Substitutions at a minibinder interface with a DUF2249 domain-containing protein

The target is a DUF2249 domain-containing protein from Pseudomonadota, and the sequence shown may be one domain of it. Structures and binding effects alike are the output of prediction models; none has been measured at the bench.

Target sequence: MSACFATTIDLRRVAPPARHSLIFSSFSDLLPGQSLELINDHDPQPLNEQFQMRSPGVFSWSYLEKGPQVWRVQIGKNAASAASGASDSCCSGGACCG

The starting design is a 93-residue minibinder: SILEEVREVVIEGIERIFEEVARRSKDPRRARRMVRRLIRIIREDAKDDIRWLERQRREAGGSLSEEEAARLLIEFILHLARENLELFLRFIQ

The two are predicted to dock like this:
Amino acid sequence: MSACFATTIDLRRVAPPARHSLIFSSFSDLLPGQSLELINDHDPQPLNEQFQMRSPGVFSWSYLEKGPQVWRVQIGKNAASAASGASDSCCSGGACCG
Amino acid sequence: SILEEVREVVIEGIERIFEEVARRSKDPRRARRMVRRLIRIIREDAKDDIRWLERQRREAGGSLSEEEAARLLIEFILHLARENLELFLRFIQ
Repeated sequence: MSACFATTIDLRRVAPPARHSLIFSSFSDLLPGQSLELINDHDPQPLNEQFQMRSPGVFSWSYLEKGPQVWRVQIGKNAASAASGASDSCCSGGACCG
Repeated sequence: SILEEVREVVIEGIERIFEEVARRSKDPRRARRMVRRLIRIIREDAKDDIRWLERQRREAGGSLSEEEAARLLIEFILHLARENLELFLRFIQ
């Protein structure tokens, strides 16, 4: 099963001062177990450092595409008490698309 | 270039402020390591800010002057520094 994203943020279309607020508010809105996709024109490694400072142990970080022109990262909110075998909700009830 | 000179001056000032705060914290070694990480973040974002501003000057029909770009760059860097300072202060309680 491919990862499902609650939202996708394309930073290439976002002015720099709005980027961090948008990212962190979107992450805050995620339910445990959900993730967001981040798209950028360069490695957003500095953002990873900010997540480590803000939410240590609460987030996950995986590169989906590593440039050089397009960088895609999956940022997930860890499920605190959910069993690892729990199904994600994005594929429930025939609304899921591939 | 003028944007790169502005970046260096502003970040140097921010670094001095963060270093001052780190020196006065409960654990200055740990705080200083965090400052280095935060300054790297700000430095890398500032490079991205310059690239974005240069693109806007070319692609937006030239309505953004170099002076306005420099002013915006300063605002971008200070905004991020303020946010990172707030996080830093919580981190070093």

The starting design meets the target mainly through its second and third helices. On helix 2, Met34 and Leu38 lie against the target's Met53, Arg37 forms a salt bridge with the target's Glu49, and Ile41 covers the target's Pro46 and Glu49. Further along, Asp48 touches the target's His42, Asp49 meets Pro16, and Trp52 sits over Ala15 and Pro16. On helix 3, Phe76 rests on the target's Pro16 and Pro17, His79 hydrogen-bonds to the backbone of Pro17, Leu80 contacts His20, and Leu87 contacts Arg54. The surface is therefore mixed: prolines and a methionine offer greasy patches, with charged and polar residues between them. Each mutant below is compared with the incumbent, the best design so far.

The first mutant carries glutamate in place of Arg37, the helix 2 residue paired with the target's Glu49. The substitution is expected to hurt, and the starting design remains the incumbent. The model finds no dependable placement for the mutant, so no new contacts can be read. The likely reason is charge: a glutamate here would face another glutamate.

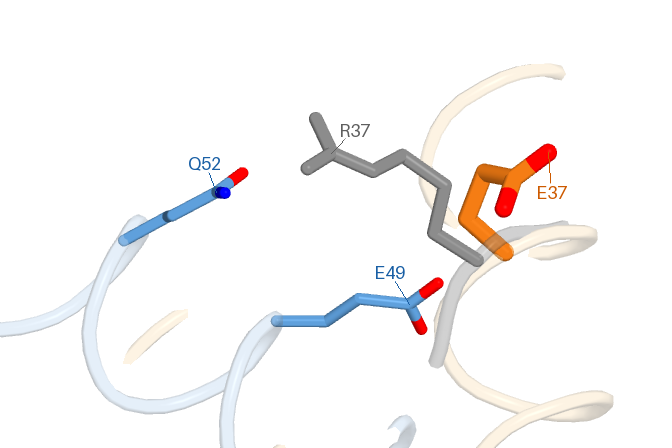
Close-up of glutamate (orange) in place of Arg37 (gray), with the target's Glu49 and Gln52 in blue. Here and below, any dashes link polar atoms that lie close in one sampled model; the text follows the consensus of the predictions, so the two can differ.

The next mutant combines leucine in place of Ile41, which covers the target's Pro46 and Glu49, with tyrosine in place of Asp49, which touches Pro16. The pair is predicted to be advantageous and becomes the incumbent. Leu41 keeps its predecessor's contacts, while Tyr49 reaches both Pro16 and Pro17. Elsewhere, the binder's Asp45 now hydrogen-bonds to His20, Glu83 forms a salt bridge with Arg54, and Asn84 hydrogen-bonds to Gln50; Asp48 loses His42 and His79 loses Pro17. An aromatic ring probably suits the prolines better than a small charged group, though the two substitutions are not separated.

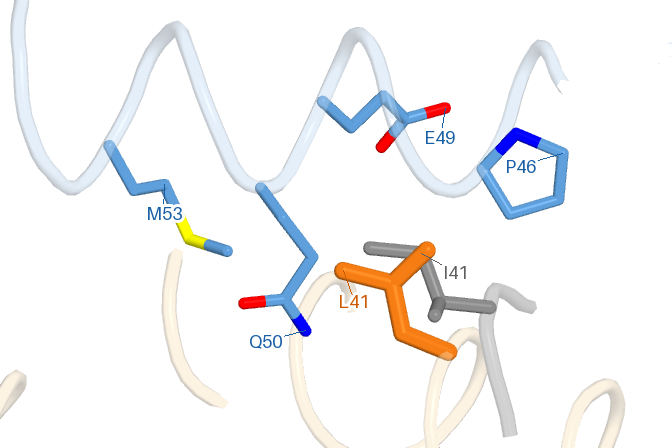
Close-up of leucine in place of Ile41, with the target's Pro46, Glu49, Gln50 and Met53.

Another mutant has methionine in place of Trp52, threonine in place of Asn84 and phenylalanine in place of Leu87. The old residues contact, in turn, the target's Ala15 and Pro16, Gln50, and Met53 with Arg54. The modelled interface deteriorates severely, and the incumbent stands. No reliable pose emerges. Losing the broad tryptophan ring may contribute, but the three changes cannot be told apart.

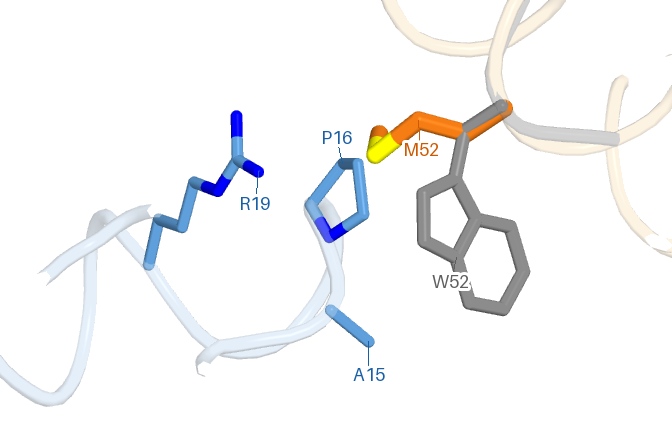
Close-up of methionine in place of Trp52, laid onto the earlier design's pose, with the target's Ala15, Pro16 and Arg19.

Histidine in place of Glu44 comes next, on helix 2, where the glutamate only grazes the target's Pro46. It is predicted to be neutral, and the incumbent is kept. His44 lies against Pro46 and hydrogen-bonds to the target's His42. The ring plausibly offers more surface to the proline than the glutamate did, yet these extra contacts bring no predicted gain.

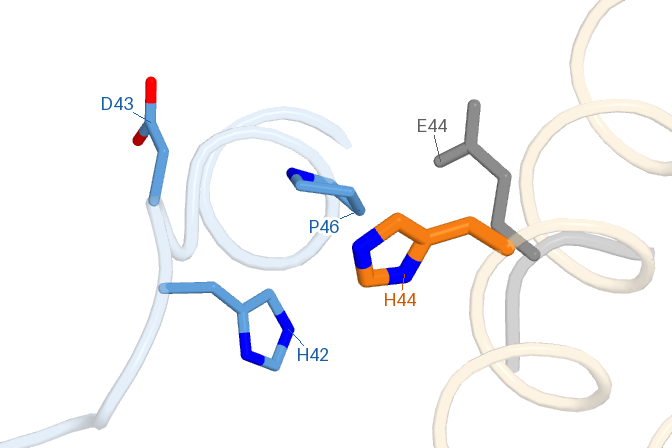
Close-up of histidine in place of Glu44, with the target's His42, Asp43 and Pro46.

The following mutant places arginine in place of Leu41, which covers the target's Pro46 and Glu49, and aspartate in place of Glu44, at the edge of Pro46. Together they are predicted to be strongly damaging, so nothing is carried forward. The model cannot settle the complex. A charged side chain is probably a poor replacement for leucine against Pro46, but the role of Asp44 remains open.

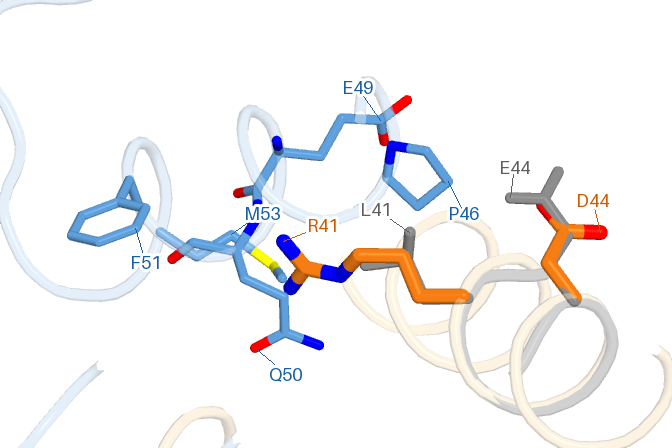
Close-up of arginine in place of Leu41 and aspartate in place of Glu44, laid onto the earlier design's pose, with the target's Pro46, Glu49, Gln50, Phe51 and Met53.

Serine in place of Asn84 is then tested alone on helix 3, where the asparagine hydrogen-bonds to the target's Gln50. The substitution is expected to help, and the serine mutant becomes the incumbent. Ser84 itself makes no steady contact. Arg37 gains a hydrogen bond to the target's Gln52, while Leu87 loses much of its contact with Arg54. These changes do not clearly explain the gain; they show only that the asparagine's hydrogen bond is dispensable in the model.

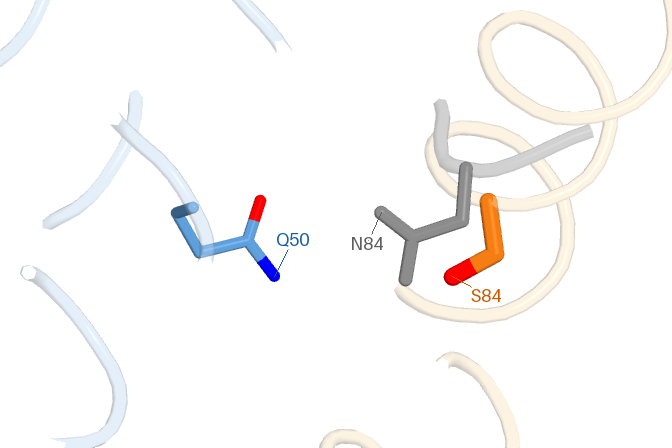
Close-up of serine in place of Asn84, with the target's Gln50.

A triple mutant has threonine in place of Glu44, lysine in place of Leu80 and aspartate in place of Glu83. Before the change, Glu44 and Leu80 lightly touch the target's Pro46 and His20, and Glu83 hydrogen-bonds to His20 and forms a salt bridge with Arg54. The combination is predicted to be deleterious, and the incumbent holds. Thr44 lies on Pro46, Lys80 still only grazes His20, and Asp83 keeps the salt bridge but not the hydrogen bond. Leu87 regains Arg54, while Arg37 loses Gln52. Aspartate's shorter side chain may account for the lost bond to His20, though not necessarily for the whole decline.

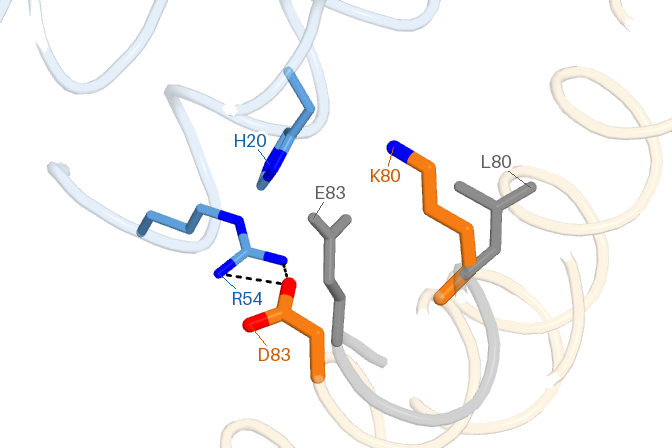
Close-up of aspartate in place of Glu83 and lysine in place of Leu80, with the target's His20 and Arg54.

Phenylalanine in place of Met34 changes a helix 2 residue that lies on the target's Met53. It is predicted to be tolerated, with no real shift in either direction, and the incumbent is unchanged. Phe34 still covers Met53, although Arg37 loses its hydrogen bond to Gln52. Both side chains are large and nonpolar, which probably explains why they are interchangeable here.

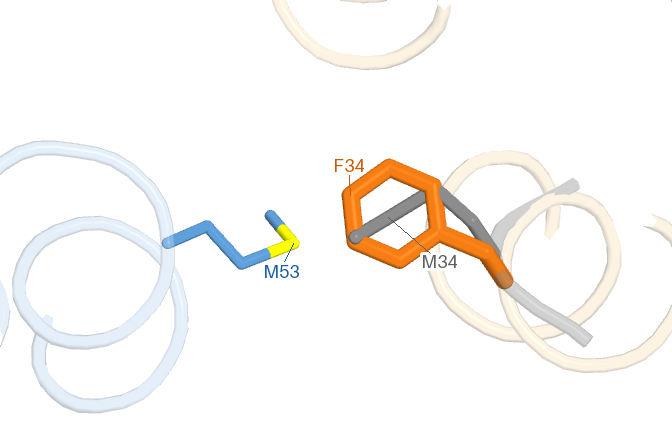
Close-up of phenylalanine in place of Met34, with the target's Met53.

One turn further along, tryptophan in place of Leu38 is combined with histidine in place of Arg55. Leu38 contacts the target's Met53, while Arg55 comes only marginally near Asp41. The pair is expected to hurt badly, leaving the incumbent in place. No trustworthy arrangement is found. Tryptophan's bulk may be too much beside Met53, but the histidine could also play a part.

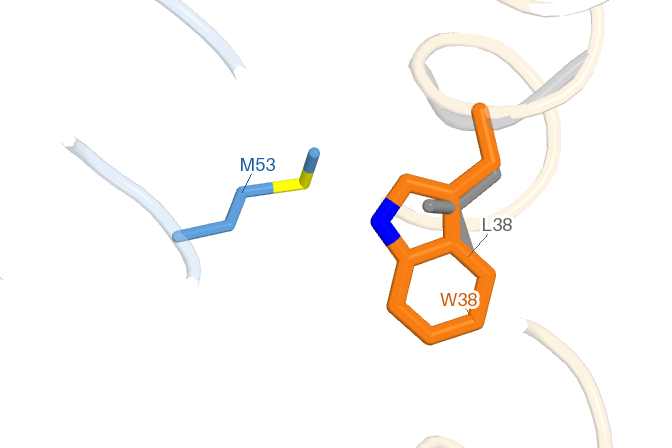
Close-up of tryptophan in place of Leu38, laid onto the earlier design's pose, with the target's Met53.

Another triple mutant carries tyrosine in place of Leu41, isoleucine in place of Asp45 and glutamine in place of Glu83. Leu41 now covers the target's Pro46, Glu49 and Met53; Asp45 lightly touches His20 and Pro46; Glu83 binds His20 and Arg54. The modelled interface deteriorates sharply, and the incumbent survives. The pose is too uncertain to supply new contacts. One plausible factor is that neutral glutamine cannot form a salt bridge with Arg54, but the other two changes may matter as much.

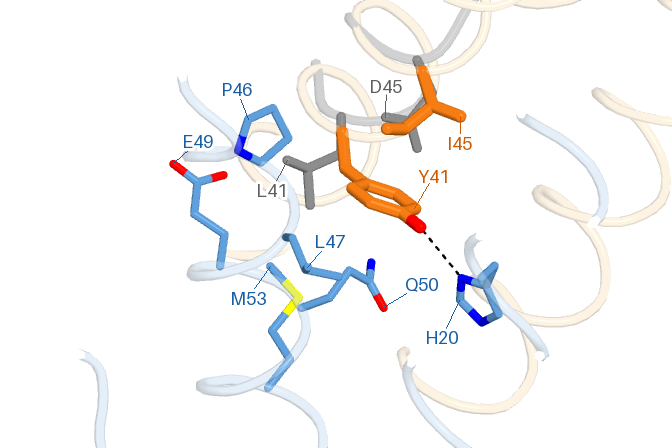
Close-up of tyrosine in place of Leu41 and isoleucine in place of Asp45, with the target's His20, Pro46, Leu47, Glu49, Gln50 and Met53.

The next mutant has histidine in place of Arg37, phenylalanine in place of Leu41 and glutamine in place of Glu44. In the incumbent, Arg37 pairs with the target's Glu49, hydrogen-bonds to Gln52 and lies on Met53; Leu41 covers Pro46, Glu49 and Met53; Glu44 skirts Pro46. This set is predicted to be highly deleterious and is dropped. Again the model gives no firm placement. Histidine is shorter than arginine and less reliably charged, so a weaker hold on Glu49 is a reasonable suspicion, though an unisolated one.

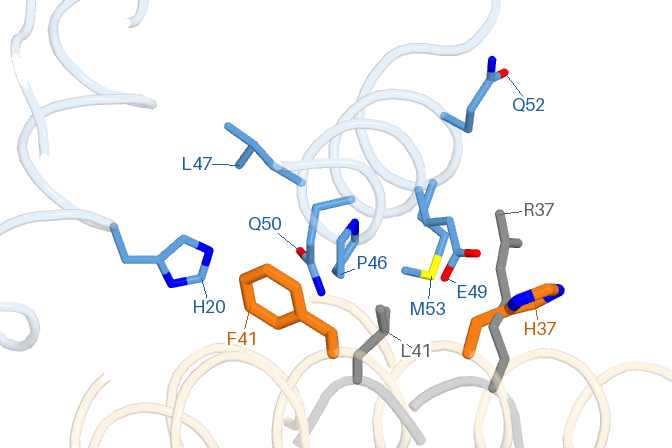
Close-up of phenylalanine in place of Leu41 and histidine in place of Arg37, with the target's His20, Pro46, Leu47, Glu49, Gln50, Gln52 and Met53.

Leucine in place of Glu19, leucine in place of Phe76 and isoleucine in place of Leu87 are then combined. Glu19, on helix 1, has no steady target contact; Phe76 lies on the target's Pro16 and Pro17; Leu87 loosely touches Gln50, Met53 and Arg54. The mutant is expected to hurt greatly, and the incumbent remains. No dependable pose is available. Removing the aromatic ring that faces two prolines is a likely contributor, not a proven one.

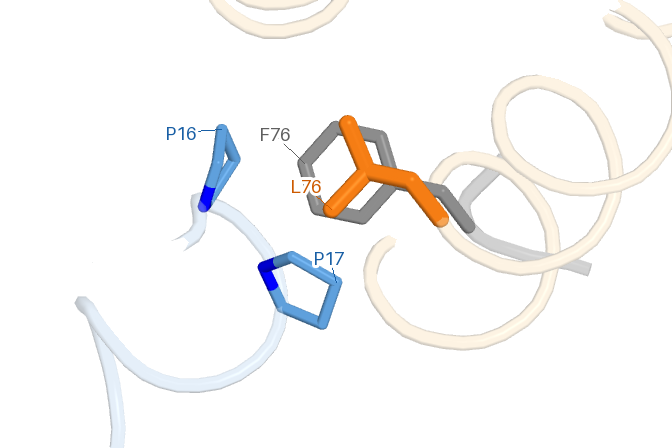
Close-up of leucine in place of Phe76, with the target's Pro16 and Pro17.

A further mutant brings methionine in place of Asp45, histidine in place of Trp52 and valine in place of Leu87. The old residues lie, respectively, near the target's His20 and Pro46, over Ala15 and Pro16, and loosely beside Gln50, Met53 and Arg54. The outcome is predicted to be severely damaging, and the incumbent is retained. The complex is not confidently placed. Histidine is smaller than tryptophan and may leave Pro16 less well covered, but this mutant alone cannot assign the blame.

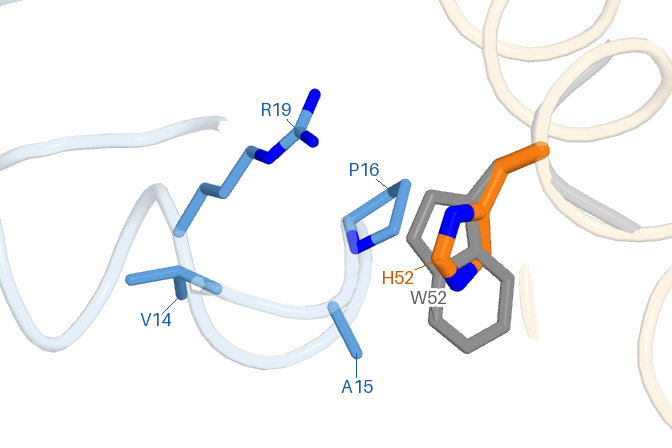
Close-up of histidine in place of Trp52, laid onto the earlier design's pose, with the target's Val14, Ala15, Pro16 and Arg19.

Phenylalanine in place of Met34, on the target's Met53, returns alongside leucine in place of Phe76, on Pro16 and Pro17. The modelled interface deteriorates by a large margin, and the incumbent does not change. Phe34 stays on Met53, but Leu76 touches only Pro17. Leu41 gains Gln50 and Leu87 gains Arg54, while Arg37 loses Gln52. Since phenylalanine at position 34 is neutral alone, suspicion falls on the lost ring at position 76, unless the two changes clash with each other.

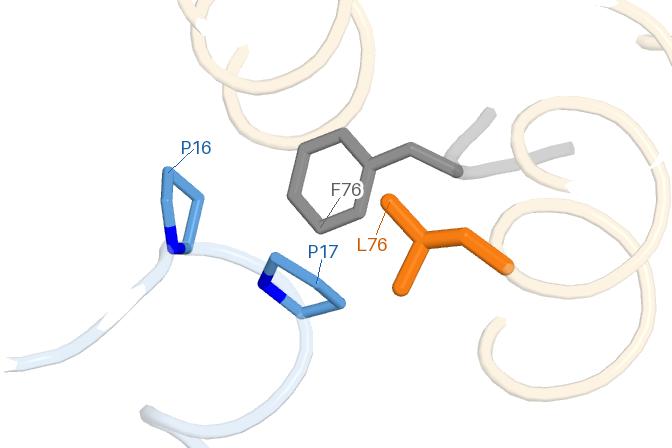
Close-up of leucine in place of Phe76, with the target's Pro16 and Pro17.

Next, glutamate in place of Asp48 joins histidine in place of Leu80. Asp48 forms a salt bridge with the target's Arg19 and a hydrogen bond to His42; Leu80 brushes His20. The pair is predicted to be strongly deleterious and is not kept. Glu48 preserves both polar bonds and covers His42, but it comes close to the target's Asp41, which has the same charge. His80 lies on His20, and Glu83 loses its hydrogen bond to that residue. Charge repulsion and the lost bond are both possible causes, and neither is isolated.

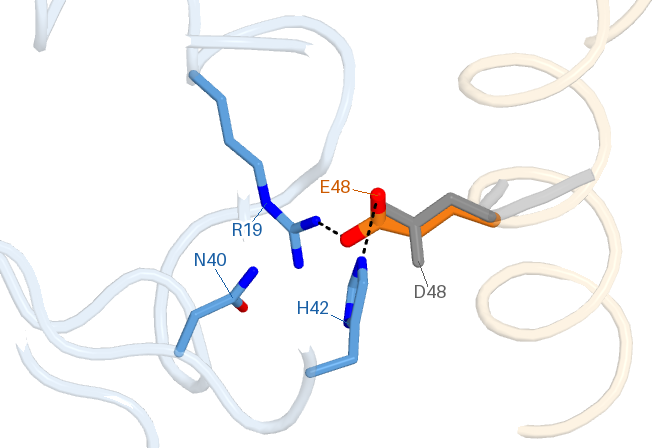
Close-up of glutamate in place of Asp48, with the target's Arg19, Asn40 and His42.

Isoleucine in place of Leu87 is now examined alone, at the helix 3 position loosely touching the target's Gln50, Met53 and Arg54. It is predicted to be neutral, and the incumbent carries on. Ile87 lies against Arg54, while Asp48 loses its hydrogen bond to His42. The two side chains are similar in size and greasiness, which fits the result. It also suggests that isoleucine was not the main fault in the earlier mutant that combined it with changes at Glu19 and Phe76.

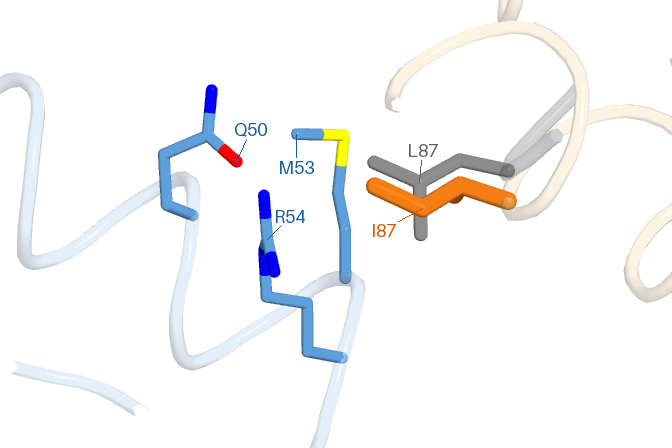
Close-up of isoleucine in place of Leu87, with the target's Gln50, Met53 and Arg54.

Histidine in place of Trp52 is likewise tested by itself, removing the ring system over the target's Ala15 and Pro16. The substitution is expected to hurt severely, and the incumbent stays. His52 still reaches Pro16 but no longer covers Ala15; Leu87 gains Arg54 and Arg37 loses Gln52. The smaller, more polar ring probably buries less of this patch.

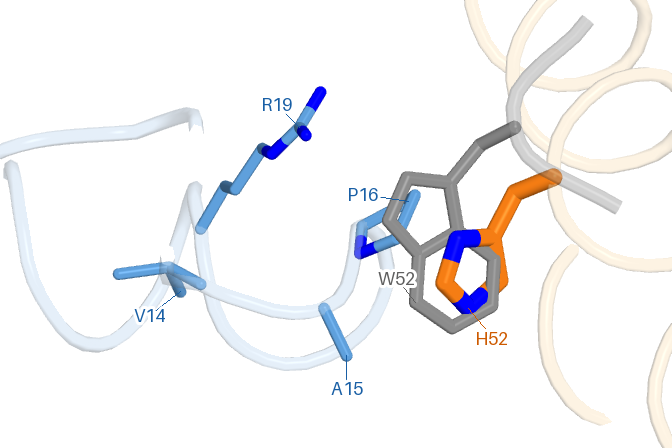
Close-up of histidine in place of Trp52, with the target's Val14, Ala15, Pro16 and Arg19.

A further triple mutant unites phenylalanine in place of Met34, histidine in place of Glu44 and glutamate in place of Asp48. The replaced residues lie on the target's Met53, graze Pro46, and bind Arg19 and His42. The combination is predicted to be beneficial and becomes the incumbent. Phe34 keeps Met53, His44 lies on Pro46, and Glu48 retains both the salt bridge and the hydrogen bond. Leu41 gains Gln50 and Leu87 gains Arg54, at the cost of Arg37's bond to Gln52. Broader nonpolar contact may help, but the first two substitutions are neutral alone and the third is never tested alone, so the credit belongs to the set.

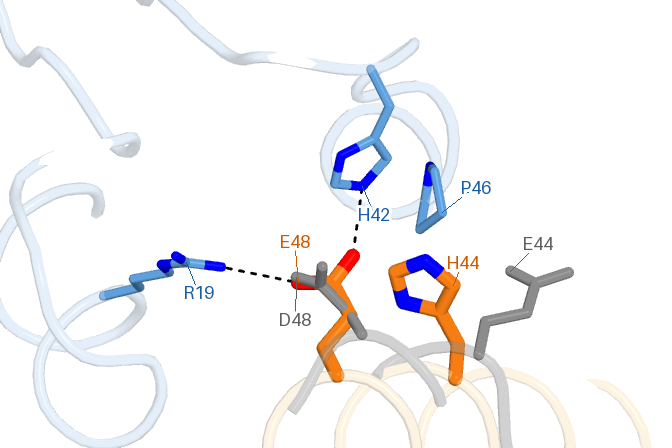
Close-up of glutamate in place of Asp48 and histidine in place of Glu44, with the target's Arg19, His42 and Pro46.

This last incumbent is the best design overall. It differs from the start by Phe34, Leu41, His44, Glu48, Tyr49 and Ser84, and it is predicted to be far better, with a confidently modelled interface.

Final sequence: SILEEVREVVIEGIERIFEEVARRSKDPRRARRFVRRLIRLIRHDAKEYIRWLERQRREAGGSLSEEEAARLLIEFILHLARESLELFLRFIQ

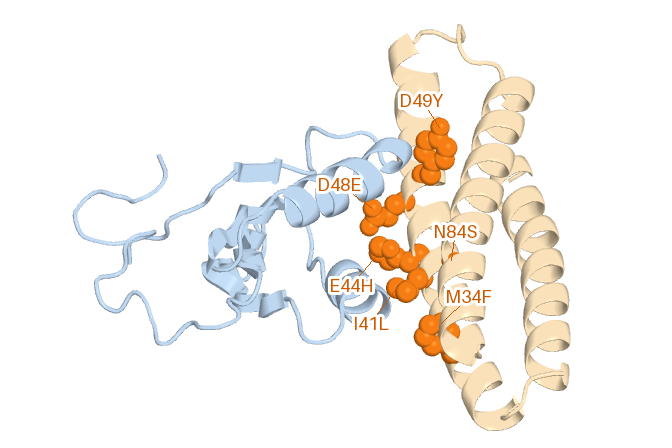
The whole final complex, with the target in pale blue, the binder in pale orange and the side chains that differ from the start as orange spheres.

Taken together, the predictions favor a binder that covers the target's prolines with broad aromatic side chains and meets its charged residues with opposite charges. Trp52 is the clearest anchor: histidine there is strongly damaging even alone. Phe76 appears similarly important on Pro16 and Pro17, although leucine was tried there only in combinations. Tyr49 extends this aromatic patch in the best design.

Around the target's Met53, a large nonpolar side chain suits position 34, where methionine and phenylalanine perform alike. Leucine is the safest choice at positions 38 and 41; bulkier or charged replacements appear only in failing combinations, so the warning is strong but not isolated. Position 87 accepts leucine or isoleucine.

For charge, the predictions favor arginine at position 37, facing Glu49, and advise against glutamate there. An acidic residue at position 48 suits Arg19 and His42, and glutamate at position 83 suits His20 and Arg54, with shorter or neutral replacements doubtful. Position 44 is more forgiving, since glutamate and histidine score alike on their own, and serine is favored over asparagine at position 84 for reasons the contacts leave unclear. What to avoid, above all, is shrinking the aromatic cover over the prolines or placing like charges face to face.